Side-chain chemistry of a nanobody interface with a ThuA-like domain

A site that combines a helical surface with a β-strand poses two chemical problems at once. Its nonpolar side chains call for a partner of complementary shape, while its backbone amides and carbonyls need hydrogen bonds to replace those they make with water. The target here, a ThuA-like domain-containing protein, presents such a site to a nanobody (VHH). None of these binders has been made or assayed, and all structures and outcomes are computed.

Target sequence: MTHTHPQTQSAVSSTSAPAPRLPRTALLHTASGYQLSALADPALTPHQIETVYLPDLEPGGLDAFDIVIVADREHPGLLARRAADIWAVAERGGVLVIFGENAAHEWVPGITWEARPTNFWWWRTGEDHGMRIRNLDDQVWPYFTKRAMIWHHHGIFQPPVGAIPLVTVEENGVEVGATTYIDRVSTPGEIFMTTMDPVFHHGAGFMPGATQLLCQTLRWAEDRAIARIASGQLAP

Starting nanobody: QVQLVESGGALVQPGGSLRLSCAASGFTFPPILARWYRQAPGKEREWVAGMSLLTGEPSYEDSVKGRFTISRDDARNTVYLQMNSLKPEDTAVYYCNVQSLNSYWGQGTQVTVSS

Predicted starting complex, target first:
Amino acid sequence: MTHTHPQTQSAVSSTSAPAPRLPRTALLHTASGYQLSALADPALTPHQIETVYLPDLEPGGLDAFDIVIVADREHPGLLARRAADIWAVAERGGVLVIFGENAAHEWVPGITWEARPTNFWWWRTGEDHGMRIRNLDDQVWPYFTKRAMIWHHHGIFQPPVGAIPLVTVEENGVEVGATTYIDRVSTPGEIFMTTMDPVFHHGAGFMPGATQLLCQTLRWAEDRAIARIASGQLAP
Amino acid sequence: QVQLVESGGALVQPGGSLRLSCAASGFTFPPILARWYRQAPGKEREWVAGMSLLTGEPSYEDSVKGRFTISRDDARNTVYLQMNSLKPEDTAVYYCNVQSLNSYWGQGTQVTVSS
């Protein structure tokens, strides 16, 4: 769990180098009741989120953003129409977060997705849900708790070659895919992909792990974008 | 068409009080969250306070908690920031940000706390 991050002095030398500019975050949504409830939560107010209503989004409308978050449970056709704009944030070195239930395999290059029966009750029954935390040395893990990363899911990805699985699924002793991964190889940027739908569940007020995932992802993305601006991987 | 107009910024002495206003107009879908940010000279913009416009629940950055209060007047479509016990380090341009289907920024209002 992260507690402290250097804000001003991290990338700044002892000379007069300017402080990095603050990243801008777009959260793409379609105004479902649960999305609107989640976006109105004061827990999100410290994050510099700018809401972008996906039906209103025009070509080029994401060009000013360093972080793009695709909220869960969007309309796949609307996502497909703007897929080039969504992908472009990662192509220019930014951070792309894609939450679940978005049919991402239909509009994101180089992945497949397979549905799985959802086990809502493993925490009650004590059964092995099959999810396994992976790659614990990755810089992402100080931002996330087990509770945020391990809850129910509706399917698995086959990540792009070279992507870093964070949570994999094992069935009968065999790893079958990932619920969450980071892709730092397909573009100059970073792509956080998950099958989980934290915006929906945070908005419903039901799943504390979903709230944690949403907030922890925002903090991680903000710090990554700040670092990328400071290093020149994102334009100043 | 959407407009946010901040007002209320002024020069005040340390220990003084100000109330900032952010008047909102032109929304076809009601705002759902409001935030105040500030930016001091040579520093990055920082979040100060926010409020869910669905529930009325506020939140505050630690350094202003207990001194600043965010509130609203729905009849006037206005969000306020009441700032008490002002300190020189509160000197900044204060910006309103309002989240509806899309997010919007105001132009800012200058607060200067100086003896």

Residues are numbered sequentially along each chain, without an antibody numbering scheme. In the starting model, the nanobody's CDR1 and CDR2 loops cover the target's helical residues Leu36, Leu39, Ala40, Pro42 and Thr45, while CDR3 pairs with the target strand at Thr51 and Tyr53. Each variant is built on the running best, initially this starting design, and compared with it.

The first variant, E57S in CDR2, ranks about level with the start. Glutamate and serine both rest against the target's Pro42, which suggests that neither the charge nor the length of glutamate is needed here. The binder's Ile32 also loses touch with target Leu36, at no evident cost. The substitution is not kept.

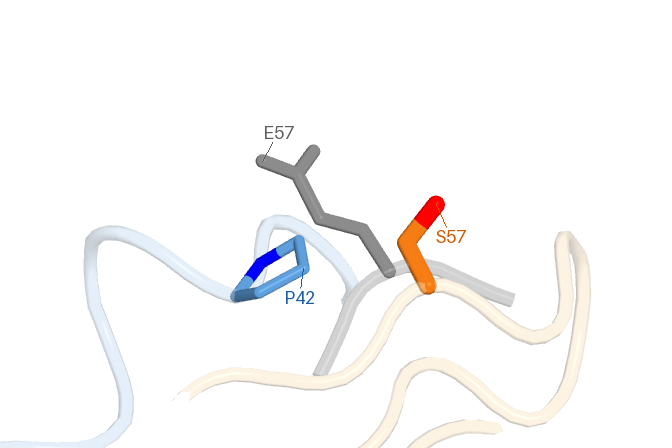
E57S beside target Pro42, with the old side chain in gray, the new one in orange and the target in blue. Only one of the repeated predictions is pictured each time, with dashes for its possible hydrogen bonds; some don't hold up in repeat predictions, and the text doesn't count them.

S59G+L101F, which alters CDR2 and CDR3, ranks lower. In the running best, the binder's Ser59 hydrogen-bonds to target Thr45 and the backbone of target Pro42. The binder's Leu101 uses its main chain to bond with target His29, Thr51 and Tyr53, and also lies against that tyrosine. The variant cannot be placed reliably on the target, so the fate of these contacts and the share of each substitution are unknown.

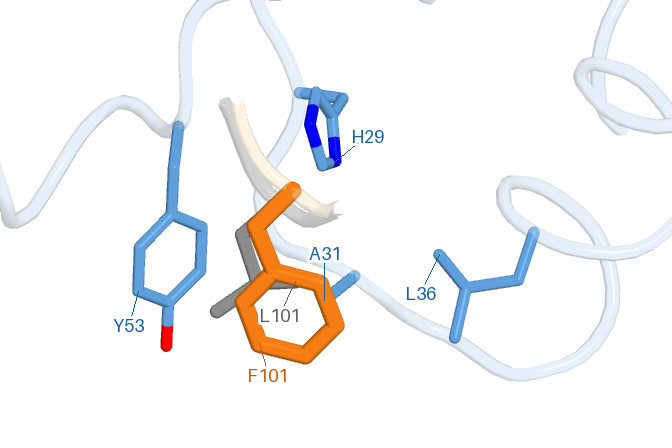
L101F with target His29, Ala31, Leu36 and Tyr53.

With L33M+L101A, the rank is essentially unchanged, and the starting design stays. Methionine at CDR1 position 33 covers target Ala40 and Thr45 as leucine does, and the binder's Phe29 gains a contact with target Ala31. Alanine at position 101 preserves the main-chain hydrogen bonds and still meets target Tyr53, suggesting that this position works largely through its backbone.

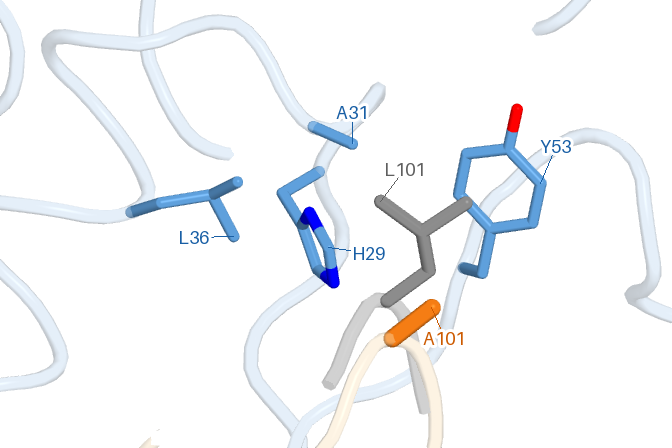
L101A among target His29, Ala31, Leu36 and Tyr53.

L54Y+L101K ranks far lower. The binder's Leu54, in CDR2, originally touches target Ala40, and its Leu101 touches target Tyr53. A bulky ring at the first site or a charge at the second could disturb these nonpolar contacts, but the variant yields no dependable complex from which to judge.

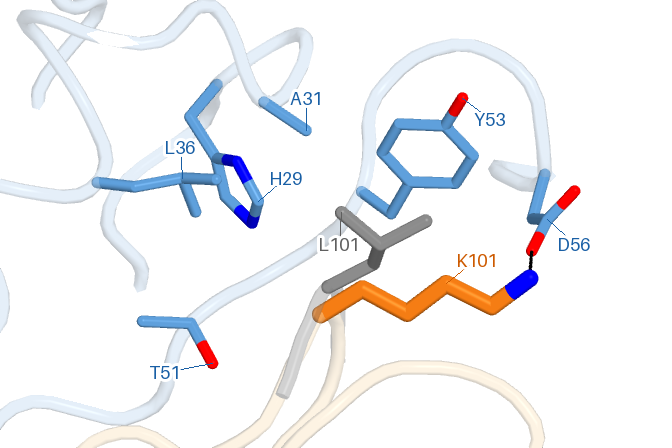
L101K with target His29, Ala31, Leu36, Thr51, Tyr53 and Asp56.

The single substitution S59Y ranks about the same as the running best and is not retained. Serine's hydrogen bonds to target Pro42 and Thr45 give way to a tyrosine lying against the proline, and the binder's Ile32 parts from target Leu36. Aromatic rings often associate well with proline, so the new contact may offset the lost bonds, or those bonds may contribute little.

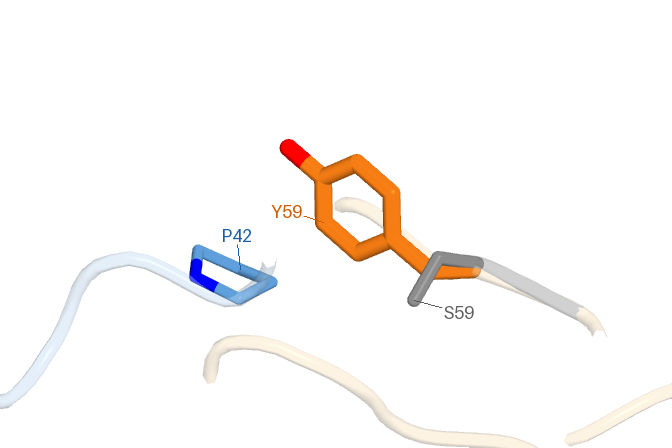
S59Y beside target Pro42, with the old binder superimposed on the new pose.

For G50L+L101A, the rank is far lower, and no reliable binding geometry emerges. The binder's Gly50, in CDR2, only grazes target Thr45 in the running best. Since L101A is tolerated alongside L33M, suspicion falls on a lack of room for leucine at position 50, although G50L is not examined alone.

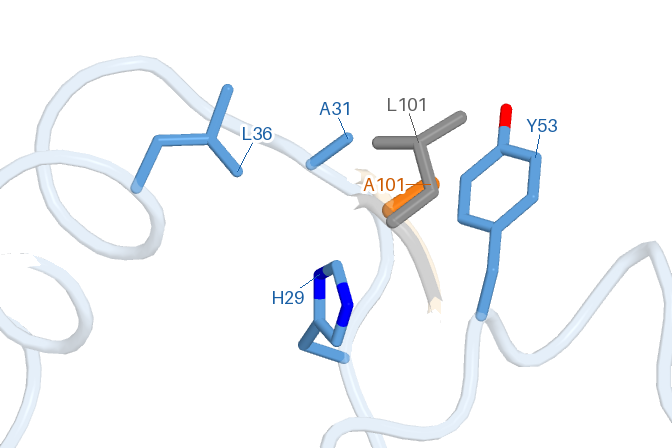
L101A and the surrounding target residues His29, Ala31, Leu36 and Tyr53.

R35H+S59W ranks far lower. The binder's Arg35, in CDR1, reaches the target backbone at Thr45 and Ile49, a span that the shorter histidine may not cover. Tryptophan meanwhile replaces the small serine that bonds to target Pro42 and Thr45. The modelled complex is too uncertain to show which change matters.

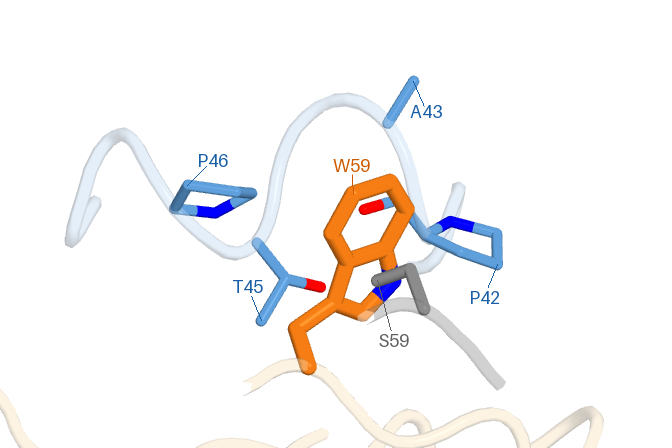
S59W near target Pro42, Ala43, Thr45 and Pro46.

R35S+T55N ranks higher and becomes the running best. Serine gives up arginine's hydrogen bonds and scarcely reaches target Thr45, while CDR2 position 55 has no consistent target contact before or after. The gains lie nearby: the binder's framework residues Tyr37 and Trp47 each add a hydrogen bond to target Thr45, and its Leu33 meets target Pro42. Against this, the binder's Gln99 loses its bond to target Leu39, and its Ser103 loses some bonding to target Thr51. Arginine's bonds thus seem dispensable, and its removal may let its neighbors settle around the helical surface, but the two substitutions are not separated.

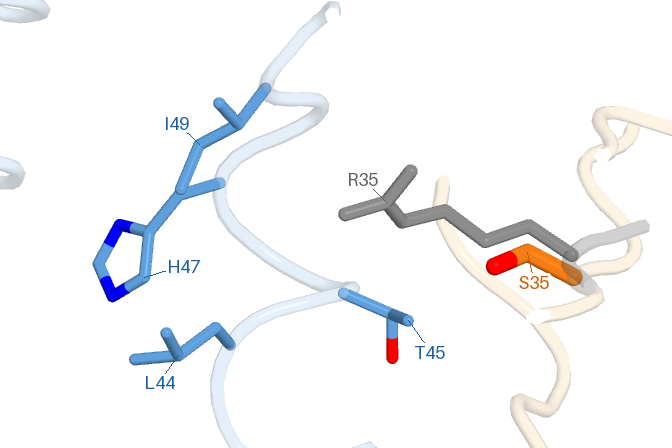
R35S with target Leu44, Thr45, His47 and Ile49.

On this new background, I32V+L101F ranks far lower. The binder's Ile32, in CDR1, ordinarily covers the nonpolar patch of target Leu36, Leu39 and Ala40. Valine shortens that side chain while phenylalanine enlarges the one beside the target strand. Either could impair the fit, and the variant has no trustworthy placement to distinguish them.

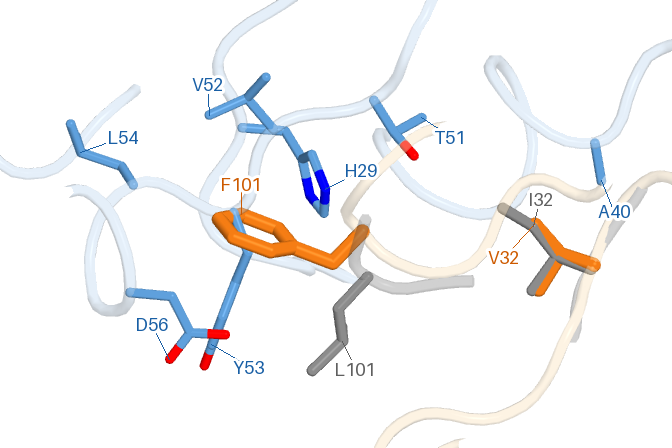
I32V+L101F superimposed on the earlier design's pose, with target residues including His29, Ala40, Thr51 and Tyr53.

Q99K+L101W, both in CDR3, ranks far lower. The binder's Gln99 hydrogen-bonds to the backbone of target Ile49 and to both backbone and side chain of target Thr51; of these bonds, lysine keeps only the one to Ile49. Tryptophan spreads over target His29, Ala31 and Leu36 as well as Tyr53, but loses the main-chain bond to Thr51, and the binder's Phe29 leaves target Leu36. Although the binder's Ser103 regains bonds to target Thr51, the added contacts apparently fail to repay those displaced.

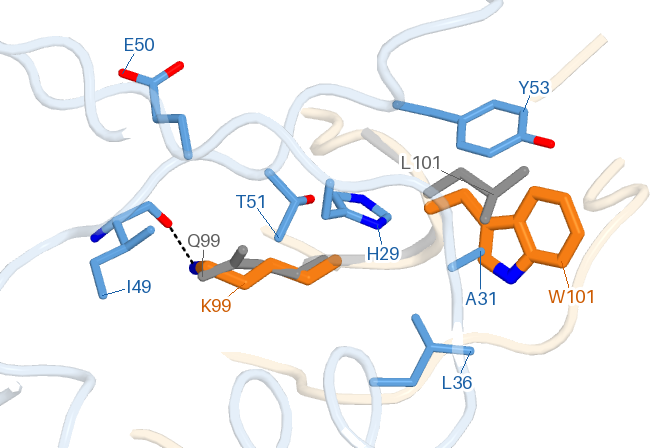
Q99K+L101W with target His29, Ala31, Leu36, Ile49, Glu50, Thr51 and Tyr53.

With L101G+N102T, the rank is again far lower. Both positions hold the target strand in the running best, where the binder's Asn102 bonds to target Thr51, Tyr53 and the nearby Asp56. Glycine may make the loop too flexible, and the branched threonine may lack asparagine's reach, but without a credible model of the complex these remain conjectures.

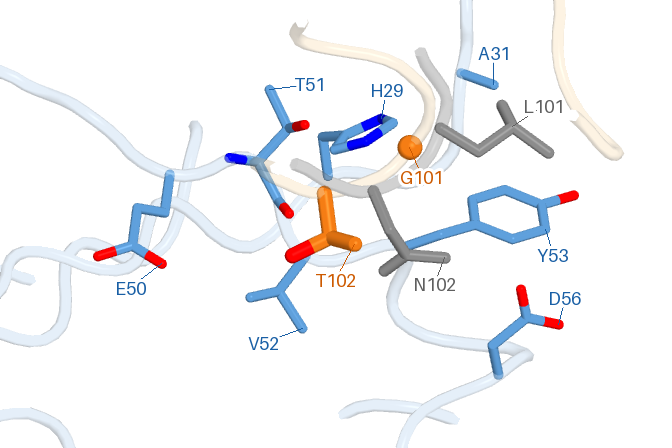
L101G+N102T superimposed on the earlier design's pose, with target residues including His29, Thr51, Tyr53 and Asp56.

The pair I32V+G50S ranks much lower than the running best. Valine retains target Ala40 but loses Leu36 and Leu39, and serine presses on target Thr45, which glycine only brushes. The nanobody shifts, losing the contact of its Leu33 with target Pro42 and the bonds to target Thr45 recently gained by its Tyr37 and Trp47. Both thinner nonpolar coverage and crowding at position 50 are plausible causes.

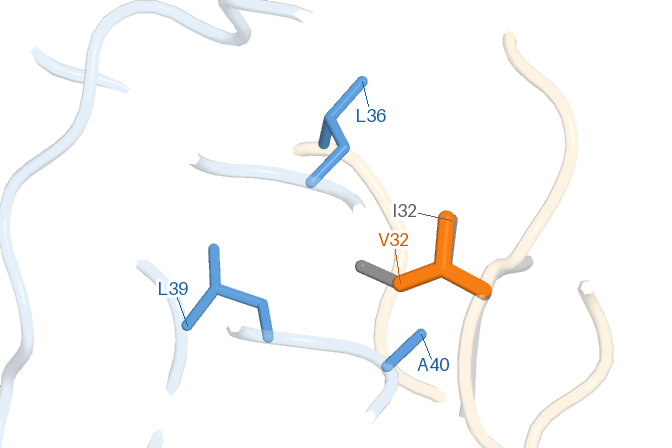
I32V with target Leu36, Leu39 and Ala40.

On its own, L101F ranks lower. Phenylalanine keeps leucine's main-chain bonds and its contact with target Tyr53, and extends to target Ala31 and Leu36. The binder's Phe29 loses its contact with that same Leu36, as in the tryptophan variant, suggesting that a ring at position 101 competes with CDR1 for one surface.

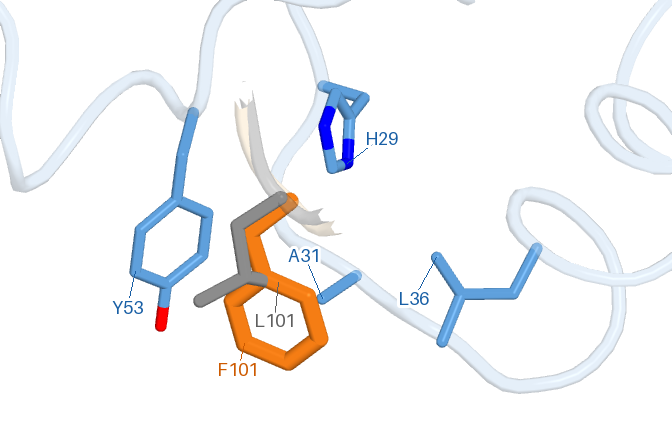
L101F beside target His29, Ala31, Leu36 and Tyr53.

S52Y+Q99V ranks far lower. The binder's small Ser52, in CDR2, sits against target Pro42, where tyrosine may not fit, and valine cannot make glutamine's side-chain hydrogen bonds to target Ile49 and Thr51. The variant's position on the target is too doubtful to confirm either explanation.

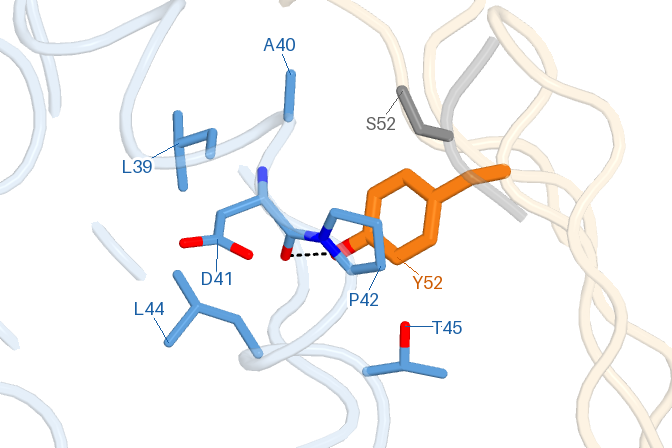
S52Y with target Leu39, Ala40, Asp41, Pro42, Leu44 and Thr45.

The CDR3 substitution S100Q also ranks much lower. Serine and glutamine make the same main-chain bond to target Thr51, and the only loss is between the binder's Ile32 and target Leu36. That contact disappears without penalty in earlier variants, so the contacts do not explain this drop.

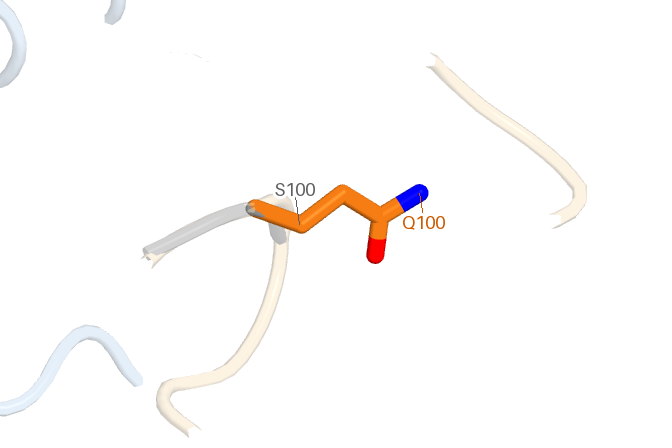
S100Q, with no target residue near enough to be drawn.

L33Q+S100L ranks higher, and both substitutions are carried forward. Where leucine at position 33 lies against target Ala40, Pro42 and Thr45, glutamine stays against Thr45 and hydrogen-bonds to it and to the backbone of target Leu39. An amide plausibly suits these polar groups better than a hydrocarbon does. Position 100 simply keeps its main-chain bond to target Thr51, though a contribution from its leucine cannot be excluded. Elsewhere, the binder's Trp47 meets target Gln48, and its Gln99 and Ser103 gain contacts with target Glu50. Its Ile32 leaves target Leu36, and its Tyr37 loses contacts with target Thr45 and Gln48.

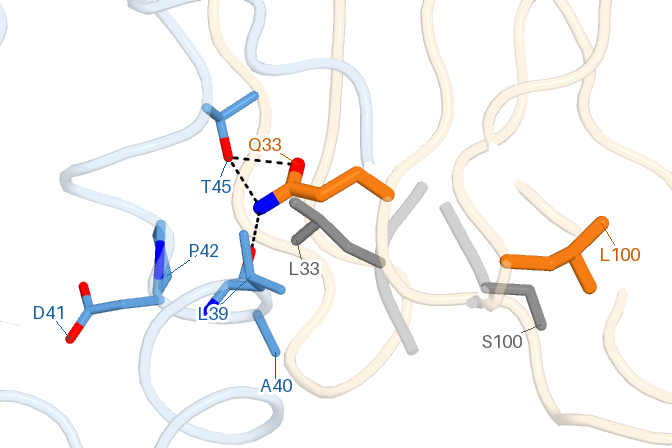
L33Q+S100L with target Leu39, Ala40, Asp41, Pro42 and Thr45.

S35Y ranks higher than this running best and is kept. Serine has no consistent contact here, whereas tyrosine lies against target Thr45, Gln48 and Ile49 and hydrogen-bonds to the Ile49 backbone. The ring probably fills the space between helix and strand while restoring a bond that arginine makes in the starting design. The binder's Tyr37 also gains a bond to target Gln48, and its framework Arg45 comes against target Arg24, a potentially unfavorable meeting of like charges.

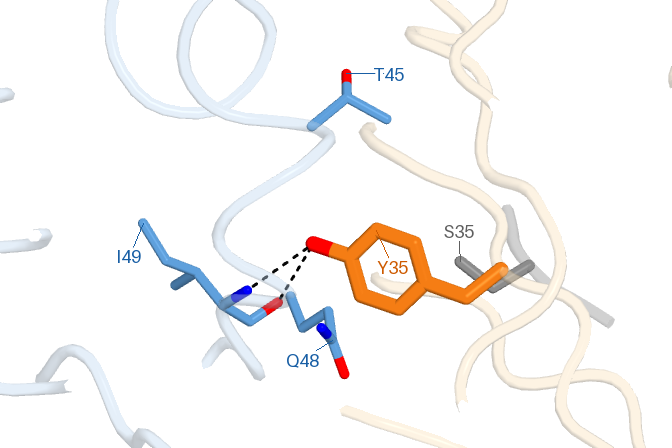
S35Y with target Thr45, Gln48 and Ile49.

This last variant is the best overall. It differs from the start by L33Q+R35Y+T55N+S100L, ranks far higher, and has a confidently predicted interface.

Final nanobody: QVQLVESGGALVQPGGSLRLSCAASGFTFPPIQAYWYRQAPGKEREWVAGMSLLNGEPSYEDSVKGRFTISRDDARNTVYLQMNSLKPEDTAVYYCNVQLLNSYWGQGTQVTVSS

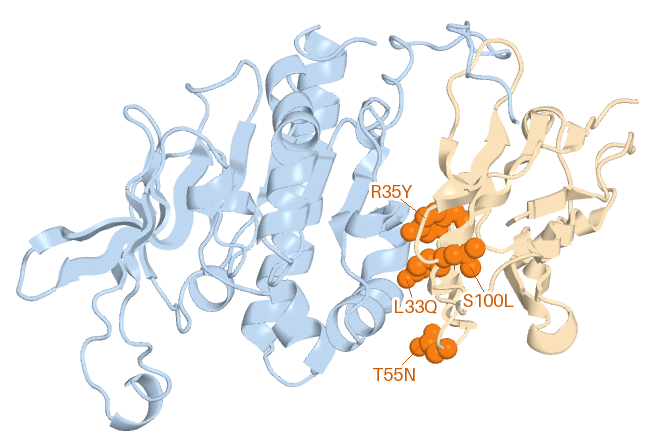
The whole final complex, with the target in pale blue, the binder in pale orange and the side chains that differ from the start as orange spheres.

The predictions favor a binder that holds the strand and the helical surface together. Along target Glu50 to Tyr53, binder positions 100 to 103 work largely through their main chain, supported by the amides of Gln99 and Asn102. Leucine or alanine suits position 101, whereas every variant with an aromatic residue, lysine or glycine there ranks lower, although only phenylalanine is examined alone. On the helical side, the favored design has the nonpolar Ile32 over target Leu39 and Ala40, Gln33 bonding to target Thr45 and the nearby backbone, and Tyr35 reaching target Ile49, with the framework aromatics Tyr37 and Trp47 against target Gln48. Binder positions 57 and 59 tolerate some change. The predictions argue against glutamine at position 100 and, less firmly because the evidence comes from paired substitutions, against shortening Ile32, enlarging Gly50 or Ser52, or replacing the amides at positions 99 and 102.